# Nanobody edits against a DUF4926 domain-containing protein

The target is a DUF4926 domain-containing protein from an Actinomycetota bacterium.

Target sequence: MLTMDYRMVDVLNADQLEENDLIGIAESIVKIISITPTKEGFVLIHEDEYGEKDVLEIFDDEQFELFILE

Starting nanobody, numbered sequentially along the chain: QVQLVESGGGSVQAGGSLRLSCAASGVTGLLIYMGWFRQAPGKQREFVAAISISGGNTYYADSVKGRFTITRDNAKNTMYLQMDSLKPEDTAVYYCNAQVIDSSGIYTAYWGQGTQVTVSS

All structures and outcomes here are model predictions, and none has been checked by experiment.

## Contacts along the target's strands

Trial 1 makes four edits to the binder: Leu30→Ile and Tyr33→Leu in CDR1, and Gln99→Asn and Thr108→Leu in CDR3. Tyr33 hydrogen-bonds to target Asp21, while Gln99 lies against Ile68 and Leu69 and bonds to the Leu69 backbone. Leu30 and Thr108 only graze Asn20 and Leu69, respectively.

Against the target, this variant is predicted to perform better than the starting design, and it becomes the running best. Leu33 trades the polar contact for packing against Ile68, Asn99 keeps the Leu69 contacts, and binder Ala109 now reaches Glu70. Positions 30 and 108 remain marginal. Leucine plausibly suits the nonpolar Ile68, but no edit can be credited alone.

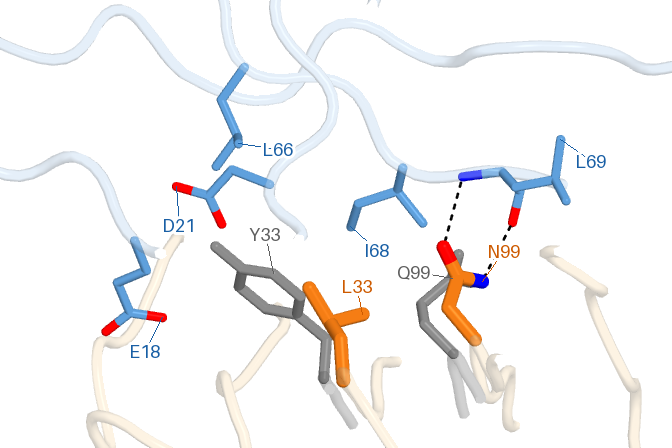
Gln99→Asn and Tyr33→Leu near target Asp21, Ile68 and Leu69, with old side chains gray, new ones orange and target residues blue. In every panel, a dashed line is a polar contact in that particular model; some don't hold up in repeat predictions, and the text doesn't count them.

Trial 2 makes Tyr59→His in CDR2, where the tyrosine rests on target Asp10, Leu12 and Leu66. The outcome is a binder predicted to be tighter than the running best, so the edit is carried forward. His59 keeps that packing and adds a hydrogen bond to Asp10, although binder Phe47 loses contact with Arg7. The imidazole probably helps by offering both a flat surface for the leucines and a donor for the carboxylate.

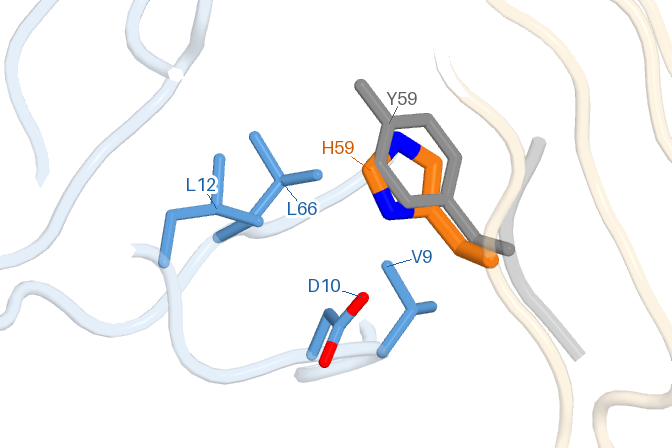
Tyr59→His beside target Val9, Asp10, Leu12 and Leu66.

Trial 3 makes Asn99→Leu, replacing a side chain that touches target Leu69 and hydrogen-bonds to its backbone. With this edit included, the binder is expected to underperform the running best by a wide margin, and Asn99 stays. No reliable binding mode emerges. Leucine is similar in size but cannot hydrogen-bond through its side chain, which suggests that this backbone needs a polar partner.

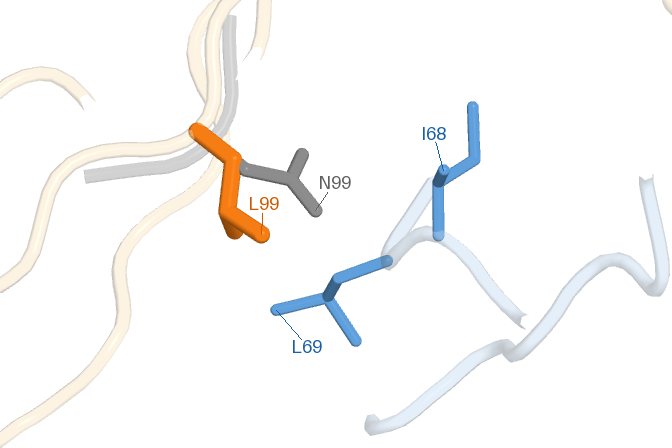
Asn99→Leu, overlaid on the earlier design's pose, near target Ile68 and Leu69.

Trial 4 makes Asn97→Asp, at another CDR3 residue bonded to the target's Leu69 backbone. The variant is predicted to perform far worse than the running best and is dropped. The model cannot place it confidently on the target. Aspartate preserves the shape but swaps an amide donor for a negative charge, probably unwelcome beside backbone carbonyls and the acidic Glu70.

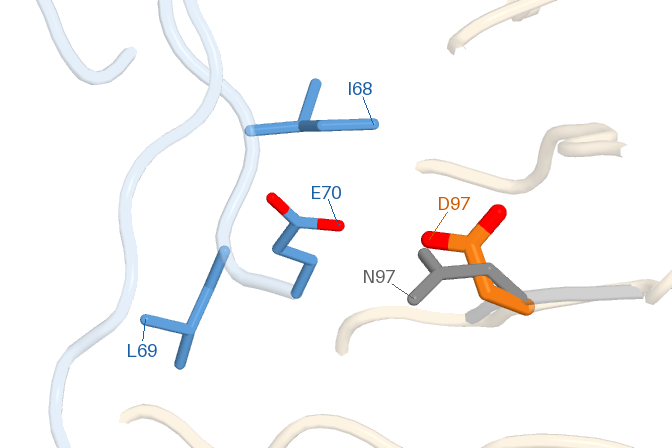
Asn97→Asp, overlaid on the earlier design's pose, near target Ile68, Leu69 and Glu70.

## The Glu18 loop and the surface under CDR3

Trial 5 makes Gly55→Asn in CDR2, where the glycine's backbone hydrogen-bonds to target Glu18. Predicted binding is looser than for the running best, so glycine remains. Asn55 touches and bonds to Glu18, and binder Phe47 regains Arg7, but binder Asn57 loses its own bond to Glu18. A side chain here may disturb how the loop gathers its donors around the glutamate.

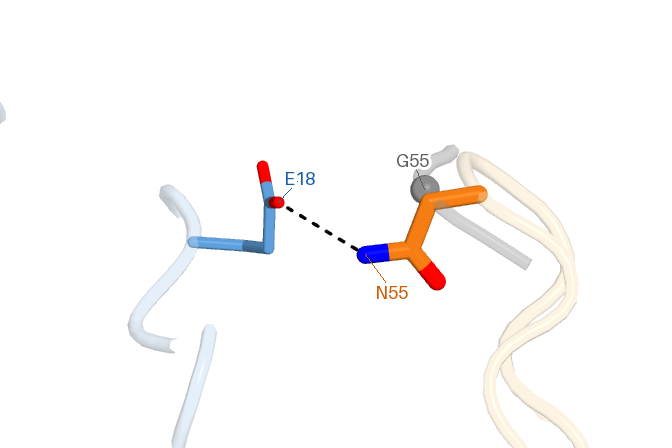
Gly55→Asn beside target Glu18.

Trial 6 makes Tyr107→Glu in CDR3. The tyrosine bonds to the backbone of target Asn20 and lies across Leu22, Lys31 and Leu69. As long as this edit is present, the binder is expected to underperform the running best, and it is not kept. Glu107 forms a salt bridge with Lys31 but gives up the other contacts. An exposed ion pair apparently cannot replace a ring that covers nonpolar surface while supplying a hydrogen bond.

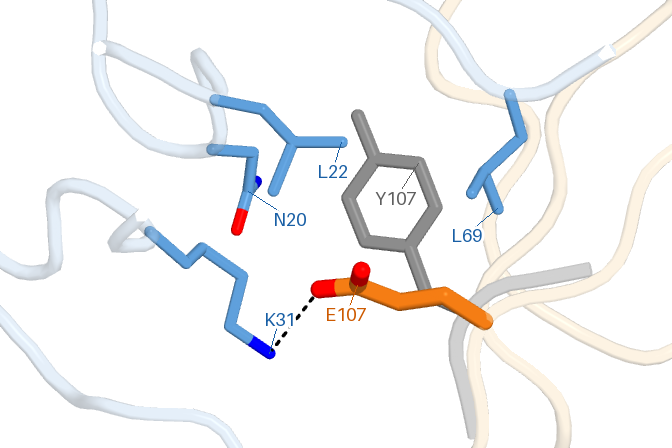
Tyr107→Glu among target Asn20, Leu22, Lys31 and Leu69.

Trial 7 makes Ala109→Ser, at a CDR3 residue nestled against target Leu69 and Glu70. The variant is predicted to perform on par with the running best, which keeps its alanine. Ser109 retains the packing and bonds to the backbone of both residues, while binder Asn97 loses its bond to Leu69. Gain and loss may roughly cancel. Since that bond can be replaced, the result of trial 4 may owe more to the added charge.

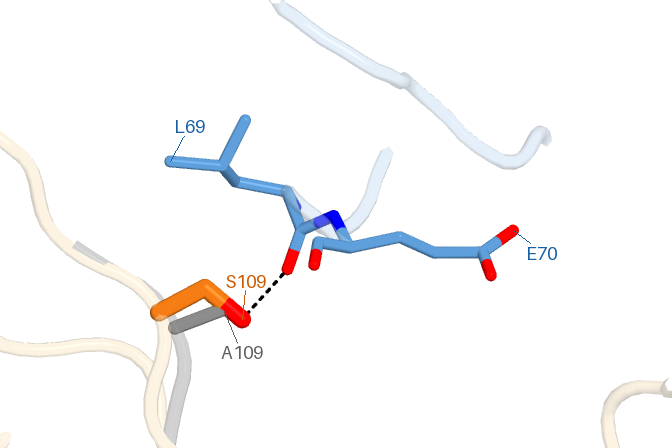
Ala109→Ser beside target Leu69 and Glu70.

## CDR2 and the neighbouring loops

Trial 8 combines Ile30→Leu, Gly55→Ser, His59→Tyr and Asn99→Gln. Ile30 has no stable partner, while Gly55, His59 and Asn99 hydrogen-bond to target Glu18, Asp10 and the Leu69 backbone, respectively.

The computed outcome is a looser binder than the running best, and none of the edits is retained. Ser55 and binder Ser54 bond to Glu18, Gln99 adds packing on Ile68, and Leu30 grazes Asn20. However, Tyr59 lacks the Asp10 bond, binder Asn97 releases Leu69, and binder Tyr107 loses Asn20 and Lys31. Undoing the edit from trial 2 probably contributes, though the others may too.

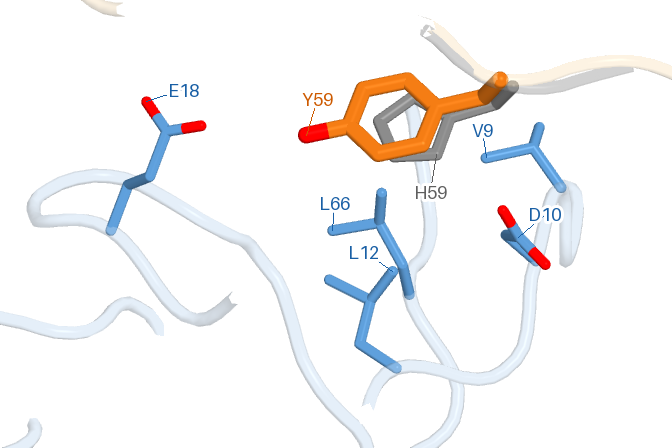
His59→Tyr with target Val9, Asp10, Leu12, Glu18 and Leu66.

Trial 9 makes Ser52→Phe in CDR2, replacing a hydroxyl that bonds to target Glu18. With phenylalanine included, the binder is expected to fall far short of the running best, so serine stays. The complex has no dependable predicted arrangement. A bulky ring probably crowds a site suited to a small donor, besides removing the bond.

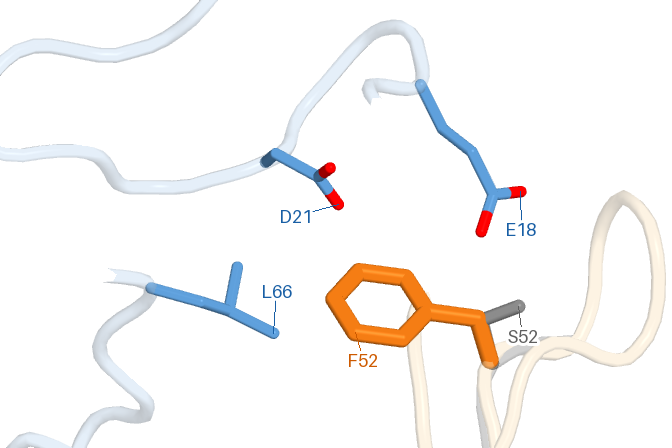
Ser52→Phe, overlaid on the earlier design's pose, near target Glu18, Asp21 and Leu66.

Trial 10 combines Leu33→Ile, Asn57→Gly, Gly105→Arg and Ala109→Lys. Leu33 contacts target Ile68, and Asn57 bonds to Glu18 and the Gln16 backbone. In CDR3, Gly105 brushes Lys31 and Ala109 sits against Leu69 and Glu70.

This variant is predicted to perform far worse than the running best and is set aside. Its position on the target is uncertain. Lost bonds at 57, a positive charge near Lys31 and crowding at 109 are all possible causes, and the trial cannot separate them.

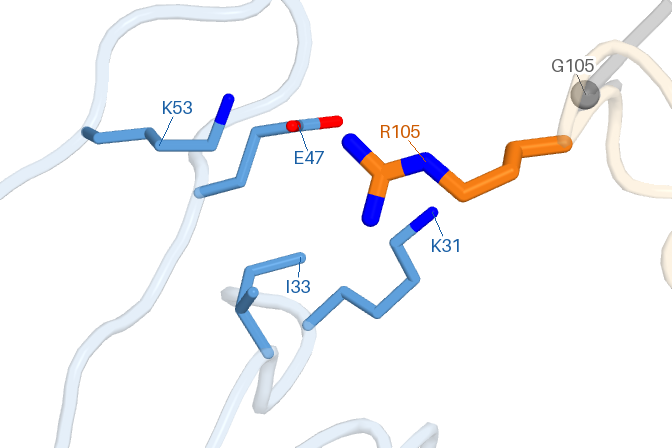
Gly105→Arg, overlaid on the earlier design's pose, near target Lys31, Ile33, Glu47 and Lys53.

Trial 11 pairs Ile32→Val in CDR1 with Asn57→Arg in CDR2. Ile32 leans on target Asn20, and Asn57 bonds to Glu18 and the Gln16 backbone.

The result is a binder predicted to be tighter than the running best, and both edits are carried forward. Val32 still contacts Asn20. Arg57 keeps the Gln16 bond, packs against Leu12 and Glu18, and forms salt bridges with Glu18 and Asp21, while binder Ser54 gains a bond to Glu18. A long cationic side chain suits this acidic patch and is the likelier contributor, although it is not tested alone.

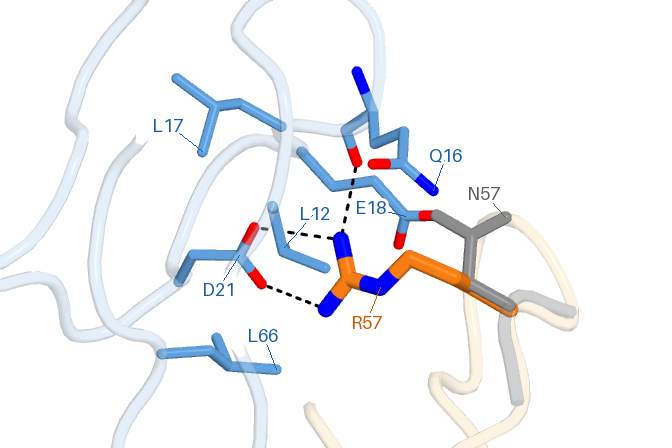
Asn57→Arg among target Leu12, Gln16, Glu18 and Asp21.

Trial 12 combines Ile30→Leu, Arg57→Asn, Ile101→Leu and Leu108→Thr. Arg57 bridges target Glu18 and Asp21, and Ile101 in CDR3 contacts Asn20. Ile30 and Leu108 make only glancing contact with Asn20 and Leu69, respectively.

With these edits included, the binder is expected to underperform the running best, which stands. Asn57 bonds to Gln16 and Glu18 but has neither the salt bridges nor the packing. The other three positions keep their contacts, which points toward the missing arginine without proving it responsible.

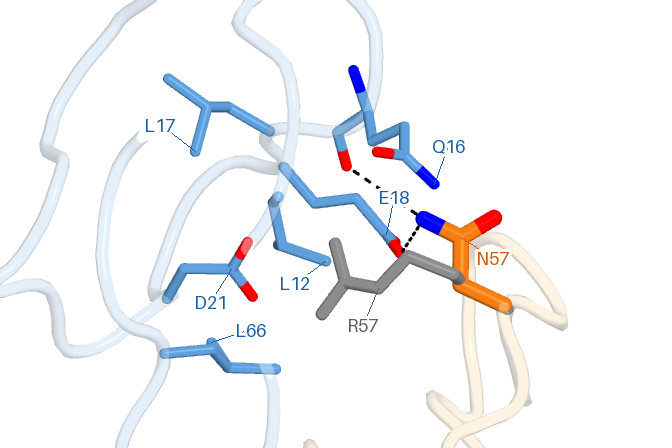
Arg57→Asn among target Leu12, Gln16, Glu18 and Asp21.

## Around Ile68, Leu69 and the flanking charges

Trial 13 combines Ala50→Gly, Ser52→Tyr, Asn99→Asp and Tyr107→Arg. Ala50 in CDR2 grazes target Ile68, Ser52 bonds to Glu18, Asn99 bonds to the Leu69 backbone, and Tyr107 spans Asn20, Leu22, Lys31 and Leu69.

Against the target, the variant is predicted to perform far worse than the running best and is discarded. No convincing complex is modelled. An aromatic ring at 52 echoes trial 9, but an acid facing the Leu69 backbone or an arginine beside Lys31 could also be at fault.

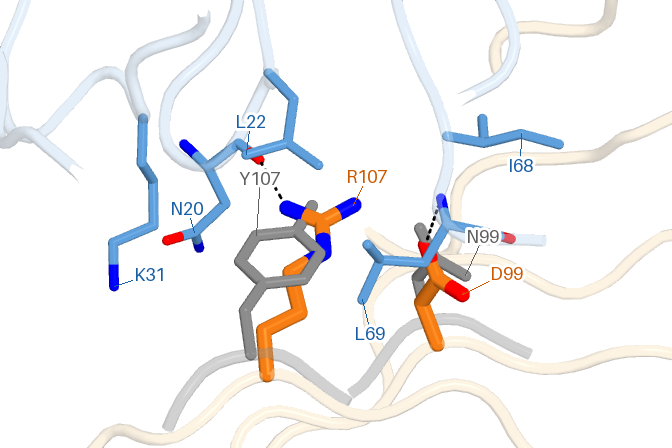
Tyr107→Arg and Asn99→Asp near target Asn20, Leu22, Lys31, Ile68 and Leu69.

Trial 14 combines Leu33→Val, His59→Tyr, Asn99→Gln and Asp102→Ser. Leu33 contacts target Ile68, His59 bonds to Asp10, and Asn99 bonds to the Leu69 backbone. Asp102 in CDR3 has no lasting partner.

Predicted binding is far looser than for the running best, so these edits are left behind. Val33 and Gln99 keep their predecessors' contacts and Ser102 remains free, while Tyr59 reaches Val9 but loses the Asp10 bond. In the binder's framework, Phe37 and Arg45 lose target Arg7, and Arg45 also loses its salt bridge with Glu70. New contacts from binder Phe47 to Arg7 and from Gly105 to Lys31 apparently do not compensate. Which edit causes the framework losses is unclear.

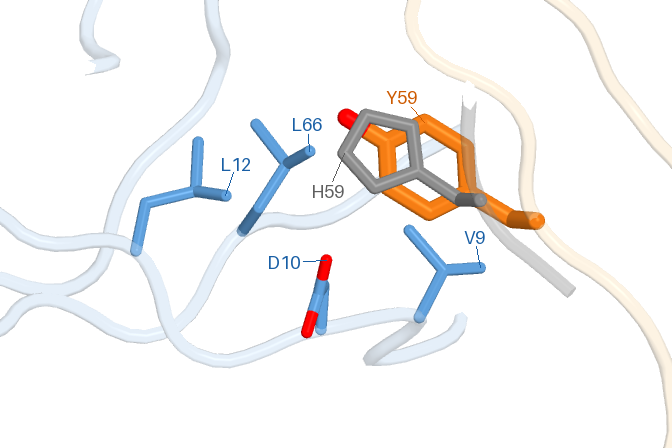
His59→Tyr beside target Val9, Asp10, Leu12 and Leu66.

Trial 15 pairs Leu33→Asp with Arg57→Tyr. Leu33 rests against target Ile68, and Arg57 pairs with Glu18 and Asp21. With both edits included, the binder is expected to trail the running best badly, and neither is adopted. The model finds no trustworthy docking. Aspartate brings a charge to a nonpolar contact and tyrosine cannot form salt bridges, so either could explain the result.

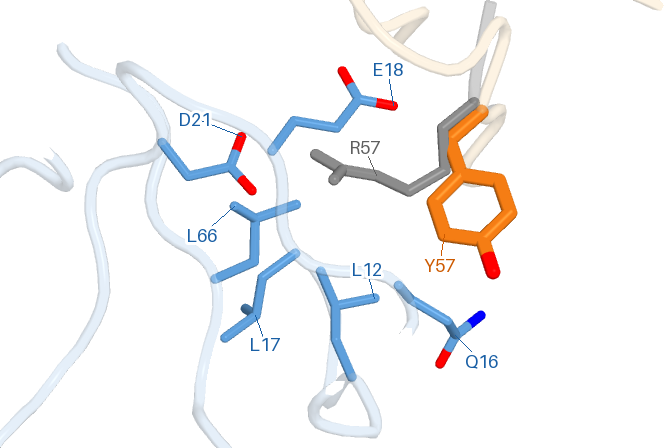
Arg57→Tyr, overlaid on the earlier design's pose, near target Leu12, Gln16, Glu18 and Asp21.

Trial 16 makes Gly105→Asp, at a CDR3 position that only brushes target Lys31. The variant is predicted to perform on par with the running best, and glycine is retained. Asp105 forms a salt bridge with Lys31 but also approaches the target's Glu47. Attraction and repulsion probably offset one another.

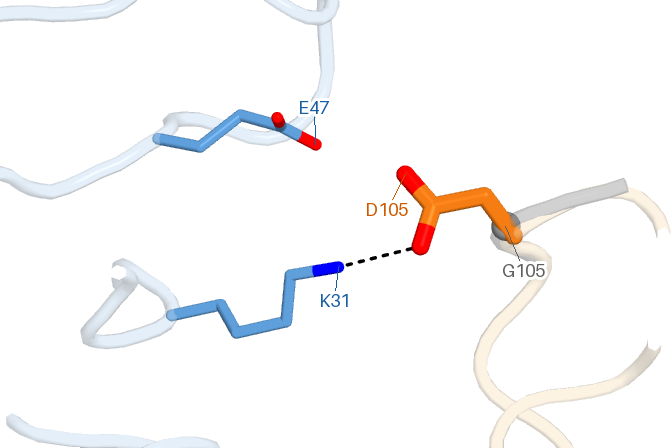
Gly105→Asp with target Lys31 and Glu47.

Trial 17 combines Ser54→Lys, Arg57→Asn, Asn99→Gly and Tyr107→Leu. Ser54 in CDR2 bonds to target Glu18, Arg57 bridges Glu18 and Asp21, and Asn99 and Tyr107 bond to the backbones of Leu69 and Asn20, respectively.

The modelled outcome is a far looser binder than the running best, and the edits are not kept. Lys54 merely skims Glu18 and Glu19, Asn57 retains only a bond to Glu18, and Gly99 has no stable contact. Leu107 covers Leu22 and Leu69 without bonding to Asn20. Binder Asn97 also releases Leu69, although Gly105 gains a backbone bond to Lys31. Losses across both loops probably add up.

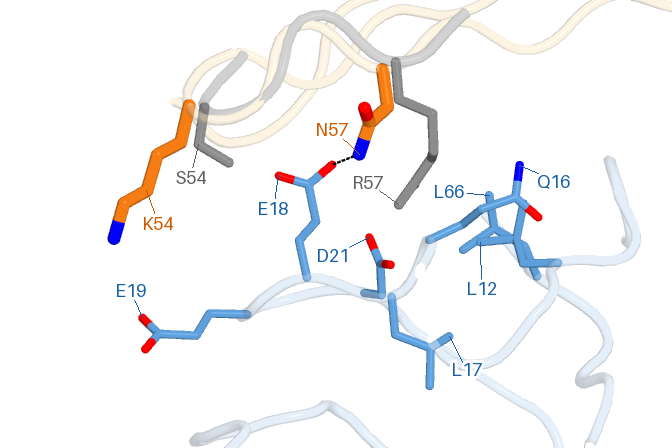
Arg57→Asn and Ser54→Lys near target Leu12, Gln16, Glu18, Glu19 and Asp21.

## The interface as a whole

The best design overall comes from trial 11 and is predicted to bind far better than the start, with a confidently modelled interface. It carries Leu30→Ile, Ile32→Val, Tyr33→Leu, Asn57→Arg, Tyr59→His, Gln99→Asn and Thr108→Leu.

Final sequence: QVQLVESGGGSVQAGGSLRLSCAASGVTGILVLMGWFRQAPGKQREFVAAISISGGRTHYADSVKGRFTITRDNAKNTMYLQMDSLKPEDTAVYYCNANVIDSSGIYLAYWGQGTQVTVSS

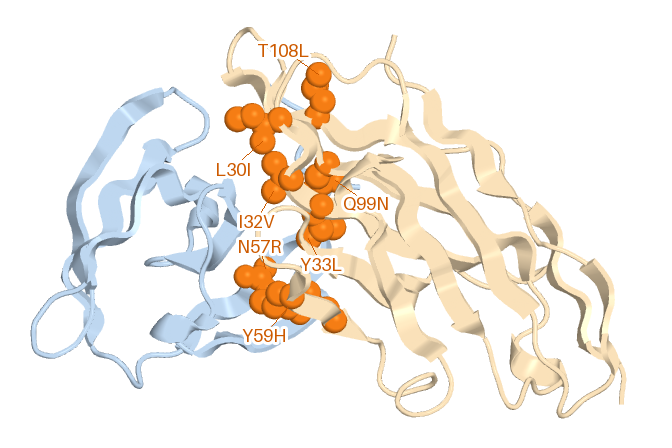
The final complex, with the target pale blue, the binder pale orange and side chains that differ from the start as orange spheres.

The predictions favor a binder that meets the target's acidic residues with donors and positive charge. Around Glu18, that means a small hydroxyl at binder position 52, glycine at 55 and arginine at 57, which also reaches Asp21. Ser54 adds a further bond. At 59, histidine is preferred to tyrosine, probably because it bonds to Asp10 while covering Leu66.

Along target Ile68 to Glu70, the models favor neutral amides at 97 and 99 for the Leu69 backbone, and accept alanine or serine at 109. Leu33, Phe37 and Phe47 give Ile68 nonpolar cover, while Arg45 and Trp111 meet Glu70. Tyr107 supplies a broad ring over Leu22 and Leu69, together with a bond to the Asn20 backbone.

The predictions argue against bulk at 52, asparagine at 55, leucine at 99 and an acid at 97 or 107. They also give no reason to pursue a salt bridge to Lys31 when it costs existing packing or brings a negative charge close to Glu47.